# Nanobody design against the strand and helix face of HPr

A phenylalanine is the lone aromatic residue in an otherwise largely polar site on the target, a bacterial HPr family phosphocarrier protein. The binder is a 125-residue nanobody, numbered sequentially rather than by an antibody scheme. All structures and binding outcomes here are computed, not measured.

Target sequence: MKAKGQFTIKNELGLHFRAAAMVVRTLADFRAKVSISNGSTVADARSVLDLMTLAAAPGTKVTVEAEGDDAREAVEALGALIDRNFAE

Starting nanobody: QVQLVETGGGLVQAGGSLRLSCAASGRDFEVYVMAWFRQAPGTEREFVALIDSDGDTDYADSVKGRFVISRDNDKNMAYLQMNSLKSEDTAIYYCGASQYYYEDLVRRREEYKYWGQGTQVTVSS

Backbone model:
């Protein structure tokens, strides 16, 4: 199964190290292959360093794509995390 | 939360054209999958067309080649250009919005959280 959602990064520091670590931790509960894209760069969502290459500042629109049996749940979990501004 | 309002419906002769508009309120319109569905009397609401946040489109077989979906993110608008209209296109047309694209499910009405009130399209022979 493939799933996709697009979200706007709104937290003050953007997709910085702590936010990226929260993405990776959230995905520990899922098996799906997950990537996050800023339109030109695609990052492995299970790699903090890859995620930081997105340079996703506040206002950046990112696409979360997942493939696997729990892809829908993984996209929704990351969407909720982004909508909560990474608990900031 | 997004609110949707459809306009542009009306009566048109077979072979004619009509353009439907869907005005969205709220922030982040550009992240939504936008879709048109339609419902004729005595039938269930059926998928017509969608355009995702990247601008990629998908169409029901019955309208492919005749209808064109588009979006204008600066104006928070989605459009359905309907050409070569037929009597079987007569229906109430609904605009729907979803923040998610699930490949095998995105044509289903249940995947759309937000809906407009609908606009009537009537095609006379």
């Amino acid at each position: 199964m493939k799933a996709k959602g697009q979200f706007t990064i709104k937290n003050e520091l953007g997709l910085h190290f702590r936010a990226a670590a929260m993405v990776v931790r959230t995905l520990a509960d899922f098996r799906a292959k997950v990537s996050i894209s800023n339109g030109s760069t695609v990052a492995d969502a299970r790699s903090v360093l890859d995620l930081m290459t997105l340079a996703a500042a506040p206002g950046t629109k990112v696409t979360v794509e997942a493939e696997g049996d729990d892809a829908r749940e993984a996209v929704e979990a990351l969407g909720a995390l982004i909508d909560r501004n990474f608990a900031e | 939360q997004v609110q949707l309002v459809e306009t542009g419906g009306g009566l048109v002769q077979a072979g004619g054209s009509l353009r439907l508009s869907c005005a969205a309120s709220g922030r982040d319109f550009e992240v939504y999958v936008m879709a048109w569905f339609r419902q004729a009397p005595g039938t269930e609401r059926e998928f017509v067309a969608l355009i995702d946040s990247d601008g990629d489109t998908d169409y029901a077989d019955s309208v492919k080649g005749r209808f064109v979906i588009s979006r204008d993110n600066d104006k928070n608008m989605a459009y359905l250009q309907m050409n070569s209209l037929k009597s079987e296109d007569t229906a109430i047309y609904y605009c729907g919005a979803s923040q998610y694209y699930y490949e095998d499910l995105v044509r289903r009405r249940e995947e759309y959280k937000y809906w407009g009130q609908g606009t009537q399209v009537t095609v006379s022979s």

That phenylalanine, F7, lies on a target strand with K2, K4, Q6 and T8, near the helical residues R72, V75 and E76. The starting nanobody's CDR3 meets both strand and helix, while acidic residues in CDR1 and CDR2 pair with target K4, K10 and K61. Each candidate makes its swaps in the parent sequence, meaning the best nanobody so far.

## S53L and Y101D

The predicted verdict on S53L with Y101D is destabilizing for binding. In the parent, CDR2 residue S53 grazes target Q6, while CDR3 residue Y101 rests against target K4 and pairs with its backbone. Aspartate might seem a natural partner for that lysine, but the candidate has no reliable pose to show what either swap does. Both are dropped.

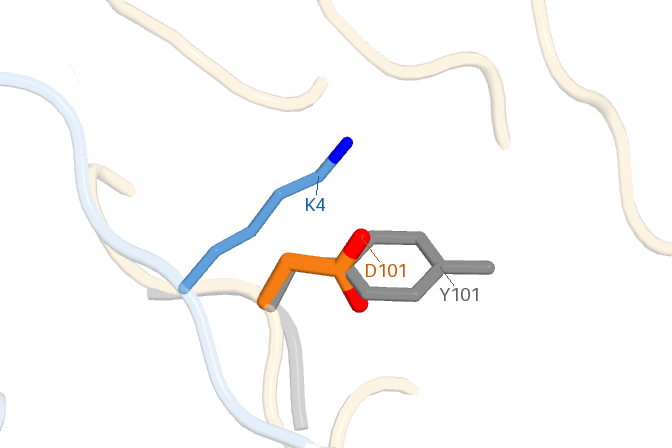
Y101D beside target K4, with the old side chain gray, the new one orange and the target residue blue. Only one of the repeated predictions is pictured each time, with dashes for its possible hydrogen bonds; the description keeps to bonds found in a majority of the models.

## Y102M and E111Q

The binder bearing the CDR3 swaps Y102M and E111Q is predicted to engage the target more tightly than the parent sequence does. Methionine keeps the tyrosine's packing against target M1, A3 and R72, adds K2 and gives up E76. At binder position 111, a salt bridge to target R72 becomes a hydrogen bond. Elsewhere, binder Q99 gains backbone pairing with target Q6, and binder D52 loses its salt bridge to target K4. Neither swap can be credited alone, and both carry forward.

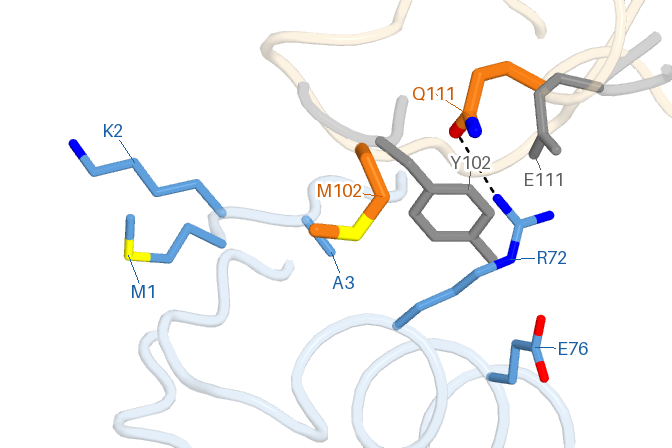
Y102M and E111Q with target M1, K2, A3, R72 and E76.

## Q99R

Q99R gives a worse binder in prediction. This CDR3 glutamine hydrogen bonds to the backbone of target Q6 and lies against F7. Arginine may fit less well beside the strand, although the complex is too uncertain to confirm that. Q99 stays.

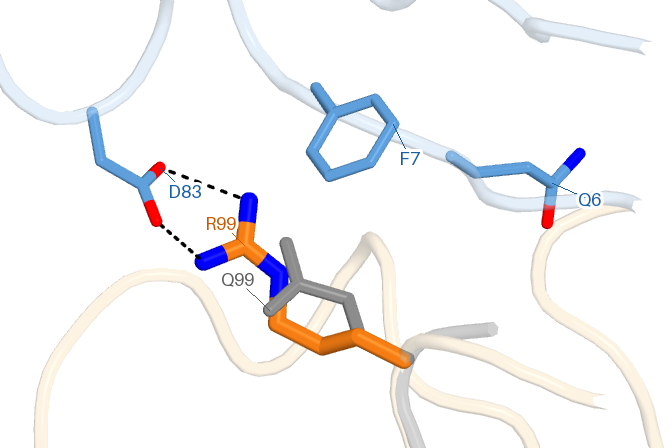
Q99R with target Q6, F7 and D83.

## V31E

Modeling suggests that V31E costs the binder a great deal of affinity. The CDR1 valine nestles against target Q6, F7 and K61, whereas the glutamate candidate cannot be placed with confidence. A longer, charged side chain may be costly to strip of water here, even with a lysine nearby. The parent is kept.

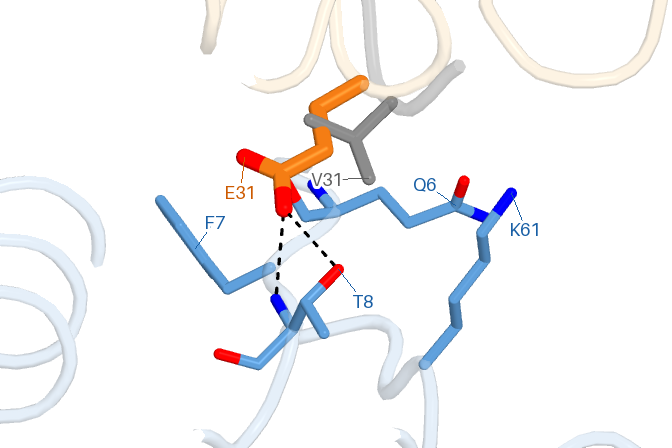
V31E with target Q6, F7, T8 and K61.

## V31N

The V31N swap greatly boosts predicted affinity. Asparagine preserves the packing against target Q6 and F7, lets go of K61 and adds a hydrogen bond to T8. A compact, neutral amide probably suits this spot because it can meet the threonine without burying a charge. N31 carries forward, even though binder D28 now sits near the similarly charged target D83.

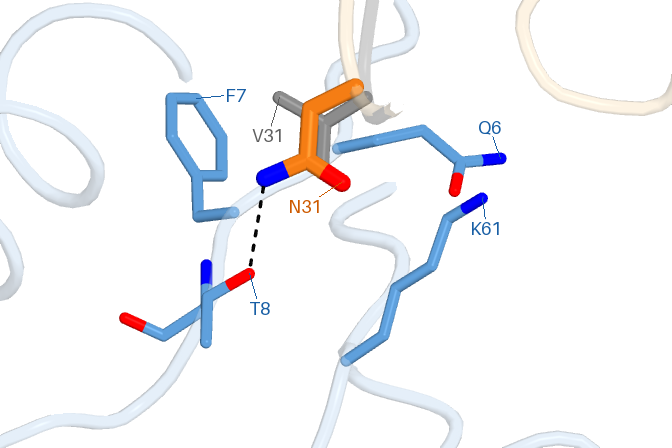
V31N with target Q6, F7, T8 and K61.

## Y101Q and E103Y

For the CDR3 pair Y101Q and E103Y, the computed verdict is strongly destabilizing for binding. Both positions keep their backbone bonds, to target K4 and K2 respectively, and the new tyrosine replaces a like-charge approach to target E65 with a hydrogen bond. However, binder Q99 loses its hydrogen bonds to target Q6, and binder R27 comes away from target K10. These distant losses may outweigh the local gain. Neither swap is kept.

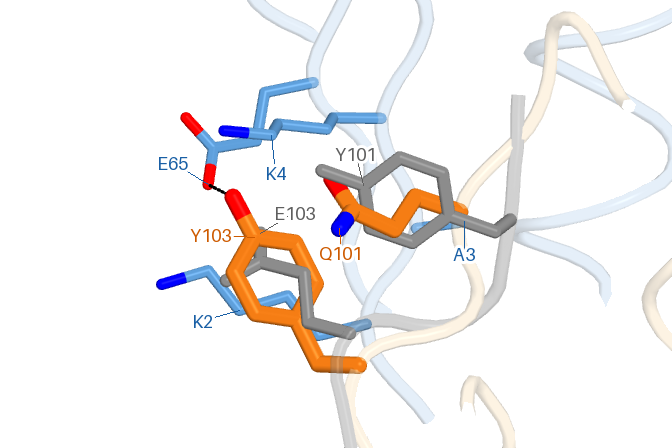
E103Y and Y101Q with target K2, A3, K4 and E65.

## Y100L and E103D

With Y100L and E103D, the binder is expected to hold the target far less tightly than the parent sequence does. In CDR3, leucine retains the tyrosine's packing on target R72, V75 and E76, but loses F7 and the hydrogen bond to E76. The shorter acid at 103 only brushes target K2, without the former backbone bond, and binder Q99 loses its bonds to target Q6. The loop appears to loosen from the strand, and the pair is dropped.

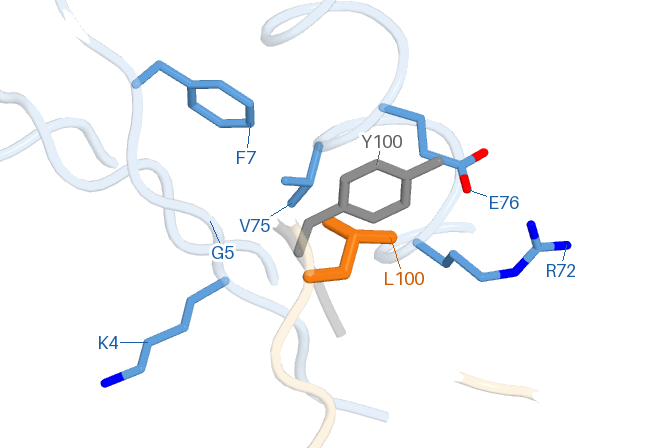
Y100L with target F7, R72, V75 and E76.

## Q99R in the N31 background

Q99R on this parent makes a far worse predicted binder. Arginine keeps the backbone pairing with target Q6 and the packing on F7, and adds a salt bridge to target D83. The glutamine side chain's hydrogen bond to the Q6 backbone is gone, which suggests that it is worth more than the new charge pair. Q99 stays.

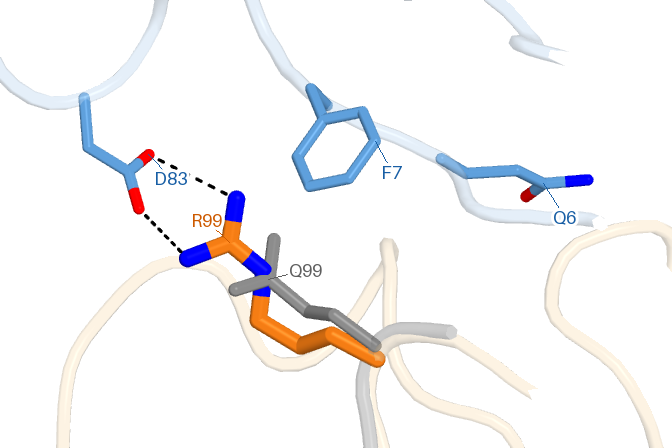
Q99R with target Q6, F7 and D83.

## N31F and M102L

Modeling indicates a large loss of affinity with N31F and M102L. Phenylalanine cannot supply the asparagine's side-chain hydrogen bond to target T8, and branched leucine may not follow methionine's path along target M1, K2, A3 and R72. No dependable pose emerges, so both explanations remain conjecture. The parent stands.

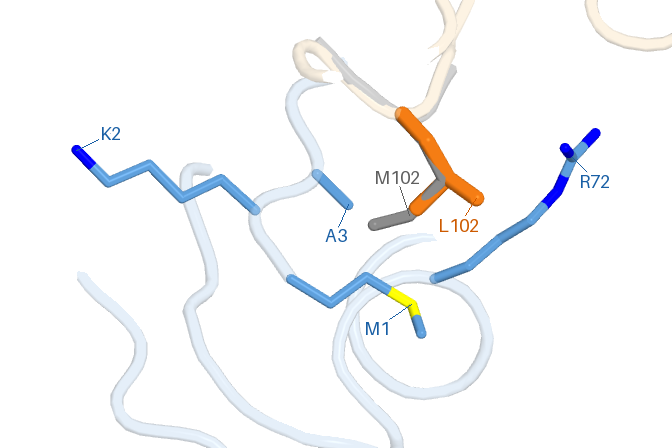
M102L with target M1, K2, A3 and R72.

## S53A and Y100R

Together, S53A and Y100R severely compromise predicted affinity. Alanine removes the hydroxyl from a serine that hydrogen bonds to target Q6. Arginine puts a positive charge where tyrosine lies against target F7, R72, V75 and E76, a partly nonpolar patch that may resist it. The modeled complex is too uncertain to apportion blame, and both swaps are discarded.

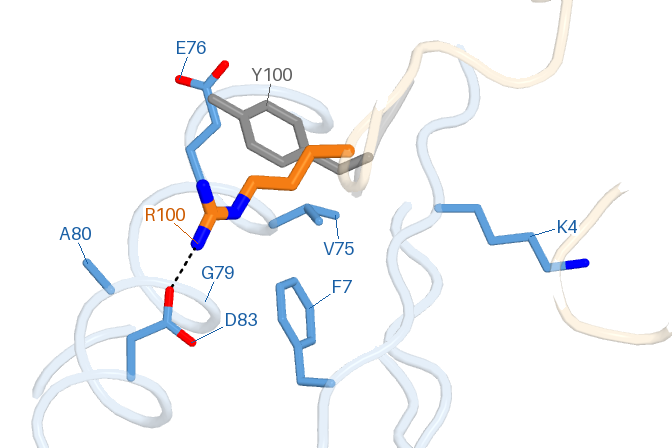
Y100R with target F7, V75, E76 and D83 among its neighbors.

## Y101E and M102W

Y101E with M102W is judged strongly destabilizing for binding in the model. Glutamate keeps the backbone bond to target K4 and adds a salt bridge to it. Tryptophan reaches target E76 but abandons M1 and K2, while binder Y100 loses its packing on target R72 and its hydrogen bond to E76. The bulky indole may crowd its neighbor, though the swaps are not tested separately. Neither carries forward.

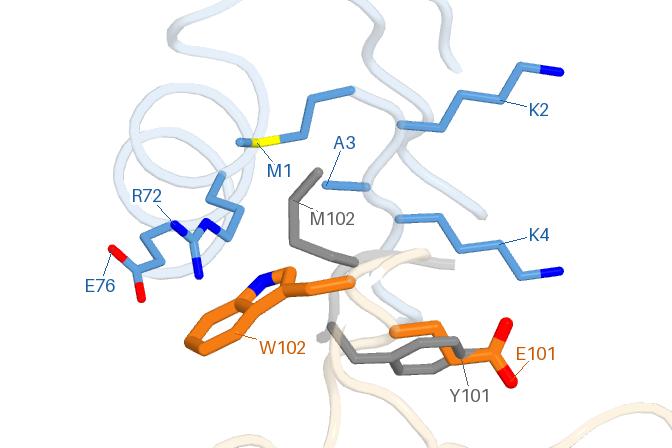
M102W and Y101E with target M1, K2, A3, K4, R72 and E76.

## Y100V

The binder bearing Y100V is predicted to grip the target more tightly than the parent sequence does. Valine still touches target F7, V75 and E76, and its backbone now hydrogen bonds to R72. A small side chain plausibly lets the main chain settle against the helix. The gain comes despite losing the tyrosine's hydrogen bond to E76 and the backbone pairing of binder Q99 with target Q6. V100 joins the parent.

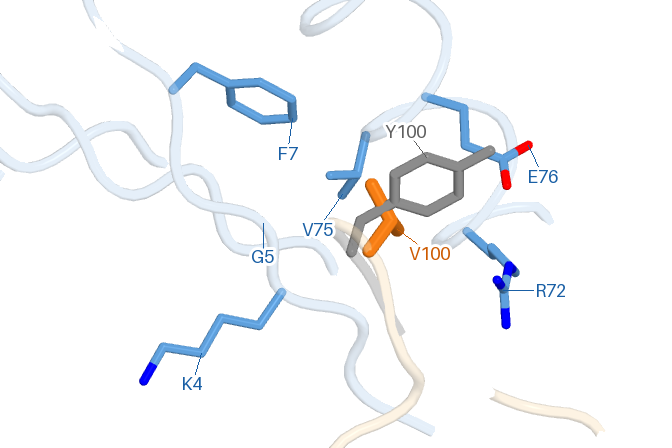
Y100V with target F7, R72, V75 and E76.

## N31D and V100I

N31D plus V100I yields a worse binder by computation. Aspartate preserves the asparagine's contacts and adds a hydrogen bond to the backbone of target T8, but brings a charge next to F7. Isoleucine packs on the same residues as valine, yet lacks the backbone bond to target R72. Either change could account for the decline, and both are dropped.

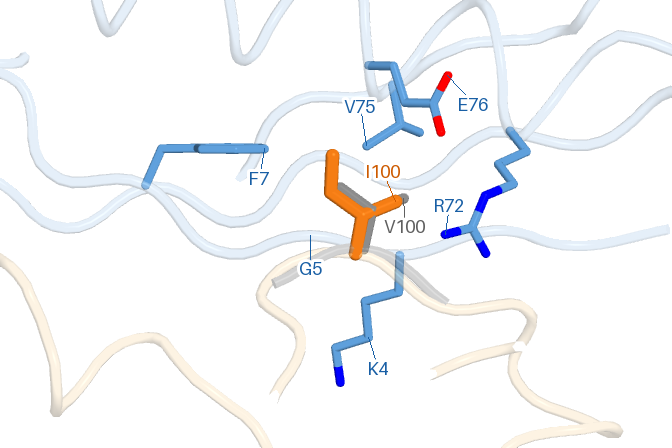
V100I with target F7, R72, V75 and E76.

## E103D and Q111V

On taking E103D and Q111V, the modeled binder loses much of its affinity. Glutamate 103 pairs with the backbone of target K2 and leans on K4, whereas aspartate scarcely reaches either. Valine 111 still bonds to target R72, now through its backbone, and binder N31 slips off target F7. Both candidates containing D103 lose the K2 pairing, hinting that the shorter acid fits poorly. The parent is unchanged.

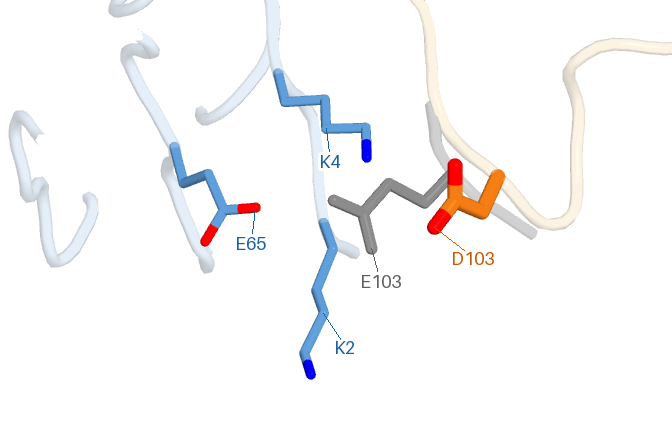
E103D with target K2, K4 and E65.

## N31E

The N31E swap reduces predicted affinity. Glutamate still packs against target Q6 and F7, but bonds to the backbone of T8 instead of its side chain. Binder Q99 loses its bond to the target Q6 backbone, and new links from binder D54 to target Q6 and K61 apparently do not compensate. As with V31E, a long acid seems ill suited here, so N31 stays.

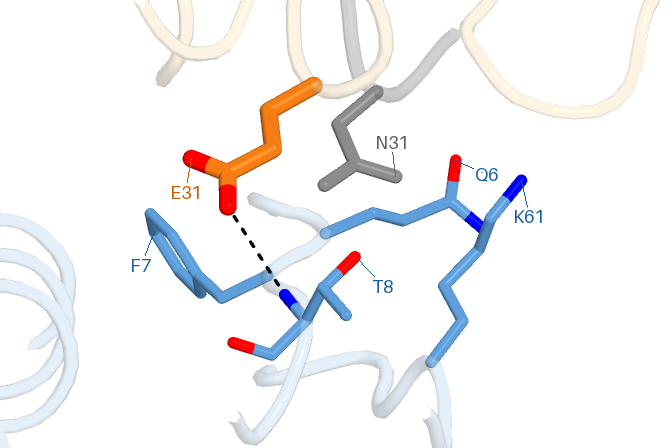
N31E with target Q6, F7, T8 and K61.

## S53T

The predicted verdict on S53T is roughly neutral for binding. Threonine trades the serine's hydrogen bonds to target Q6 and K61 for packing on Q6, while binder N31 picks up a hydrogen bond to that same glutamine. These changes may simply cancel. The parent keeps S53.

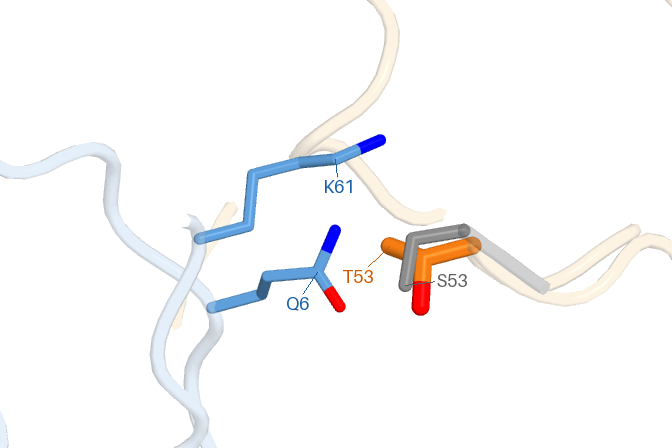
S53T with target Q6 and K61.

## R27D and V100Y

The binder carrying R27D and V100Y is expected to engage the target less tightly than the parent sequence does. In CDR1, aspartate removes a positive charge near target K10 but hardly contacts it. Tyrosine restores the hydrogen bond to target E76 and forfeits the backbone bond to R72. This agrees with the earlier preference for valine, although R27D may contribute. Neither swap is retained.

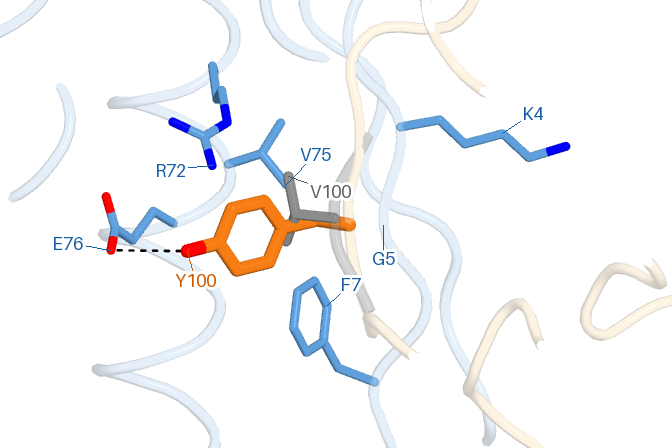
V100Y with target F7, R72, V75 and E76.

## S53T and M102D

S53T with M102D makes a better predicted binder. Threonine only skims target Q6, and aspartate keeps just K2 from the methionine's broad packing. Its neighbors rearrange: binder D104 forms a salt bridge with target K2, while binder E103 gives up its K2 backbone bond, leaves target E65 and bridges to target K4. Since S53T alone is neutral on this parent, M102D likely drives the gain, perhaps by turning an acidic stretch toward the lysines. Both swaps carry forward.

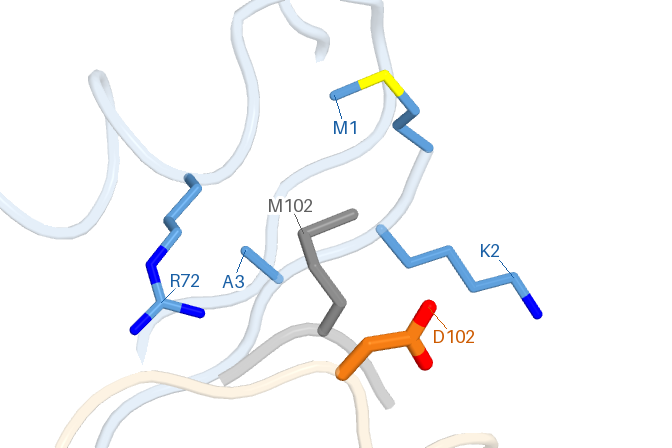
M102D with target M1, K2, A3 and R72.

## V100I and E103L

Modeling points to a loss of affinity with V100I and E103L. Isoleucine adds packing on target F7 and R72 but again lacks the backbone bond to R72. Leucine recovers backbone pairing with target K2, yet the salt bridge to K4 disappears, as does the one between binder D104 and target K2. Extra packing seems a poor trade for these polar contacts, and the pair is dropped.

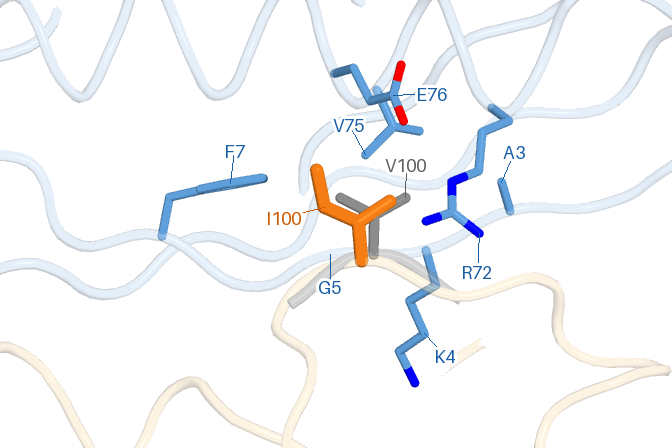
V100I with target F7, R72, V75 and E76.

## The design with V31N, S53T, Y100V, Y102D and E111Q

The best design overall is the candidate that adds S53T and M102D. Its interface is confidently modeled, and it is predicted to bind far better than the starting nanobody.

Final sequence: QVQLVETGGGLVQAGGSLRLSCAASGRDFENYVMAWFRQAPGTEREFVALIDTDGDTDYADSVKGRFVISRDNDKNMAYLQMNSLKSEDTAIYYCGASQVYDEDLVRRREQYKYWGQGTQVTVSS

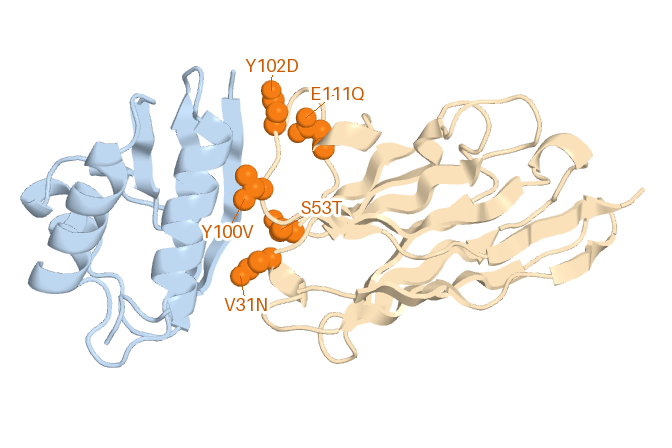
The whole final complex, with the target pale blue, the binder pale orange and side chains that differ from the start as orange spheres.

## What this target wants from a binder

The predictions favor an interface carried by binder position 31 and CDR3 positions 99 to 104, supported by a salt bridge from binder D28 to target K10. Near target F7 they prefer neutral amides: asparagine at 31 to bond with target Q6 and T8, and glutamine at 99 to reach the Q6 backbone. At 100 they favor valine, which packs on target V75 and E76 while its backbone meets R72.

Further along, the preferred design keeps Y101 paired with the backbone of target K4, then presents the acidic run D102, E103 and D104 to target K2 and K4. Position 53 accepts serine or threonine, and the separate value of Q111 is unknown.

The clearest swaps to avoid are glutamate at 31 and arginine at 99, each unfavorable alone in two backgrounds. Replacing Y101 or E103, or putting leucine, isoleucine or arginine at 100, also fares poorly, though only tested alongside other swaps. An added salt bridge is no guarantee of a gain: the predictions favor acids at 102 to 104, facing the target's N-terminal lysines, and uncharged side chains around its F7.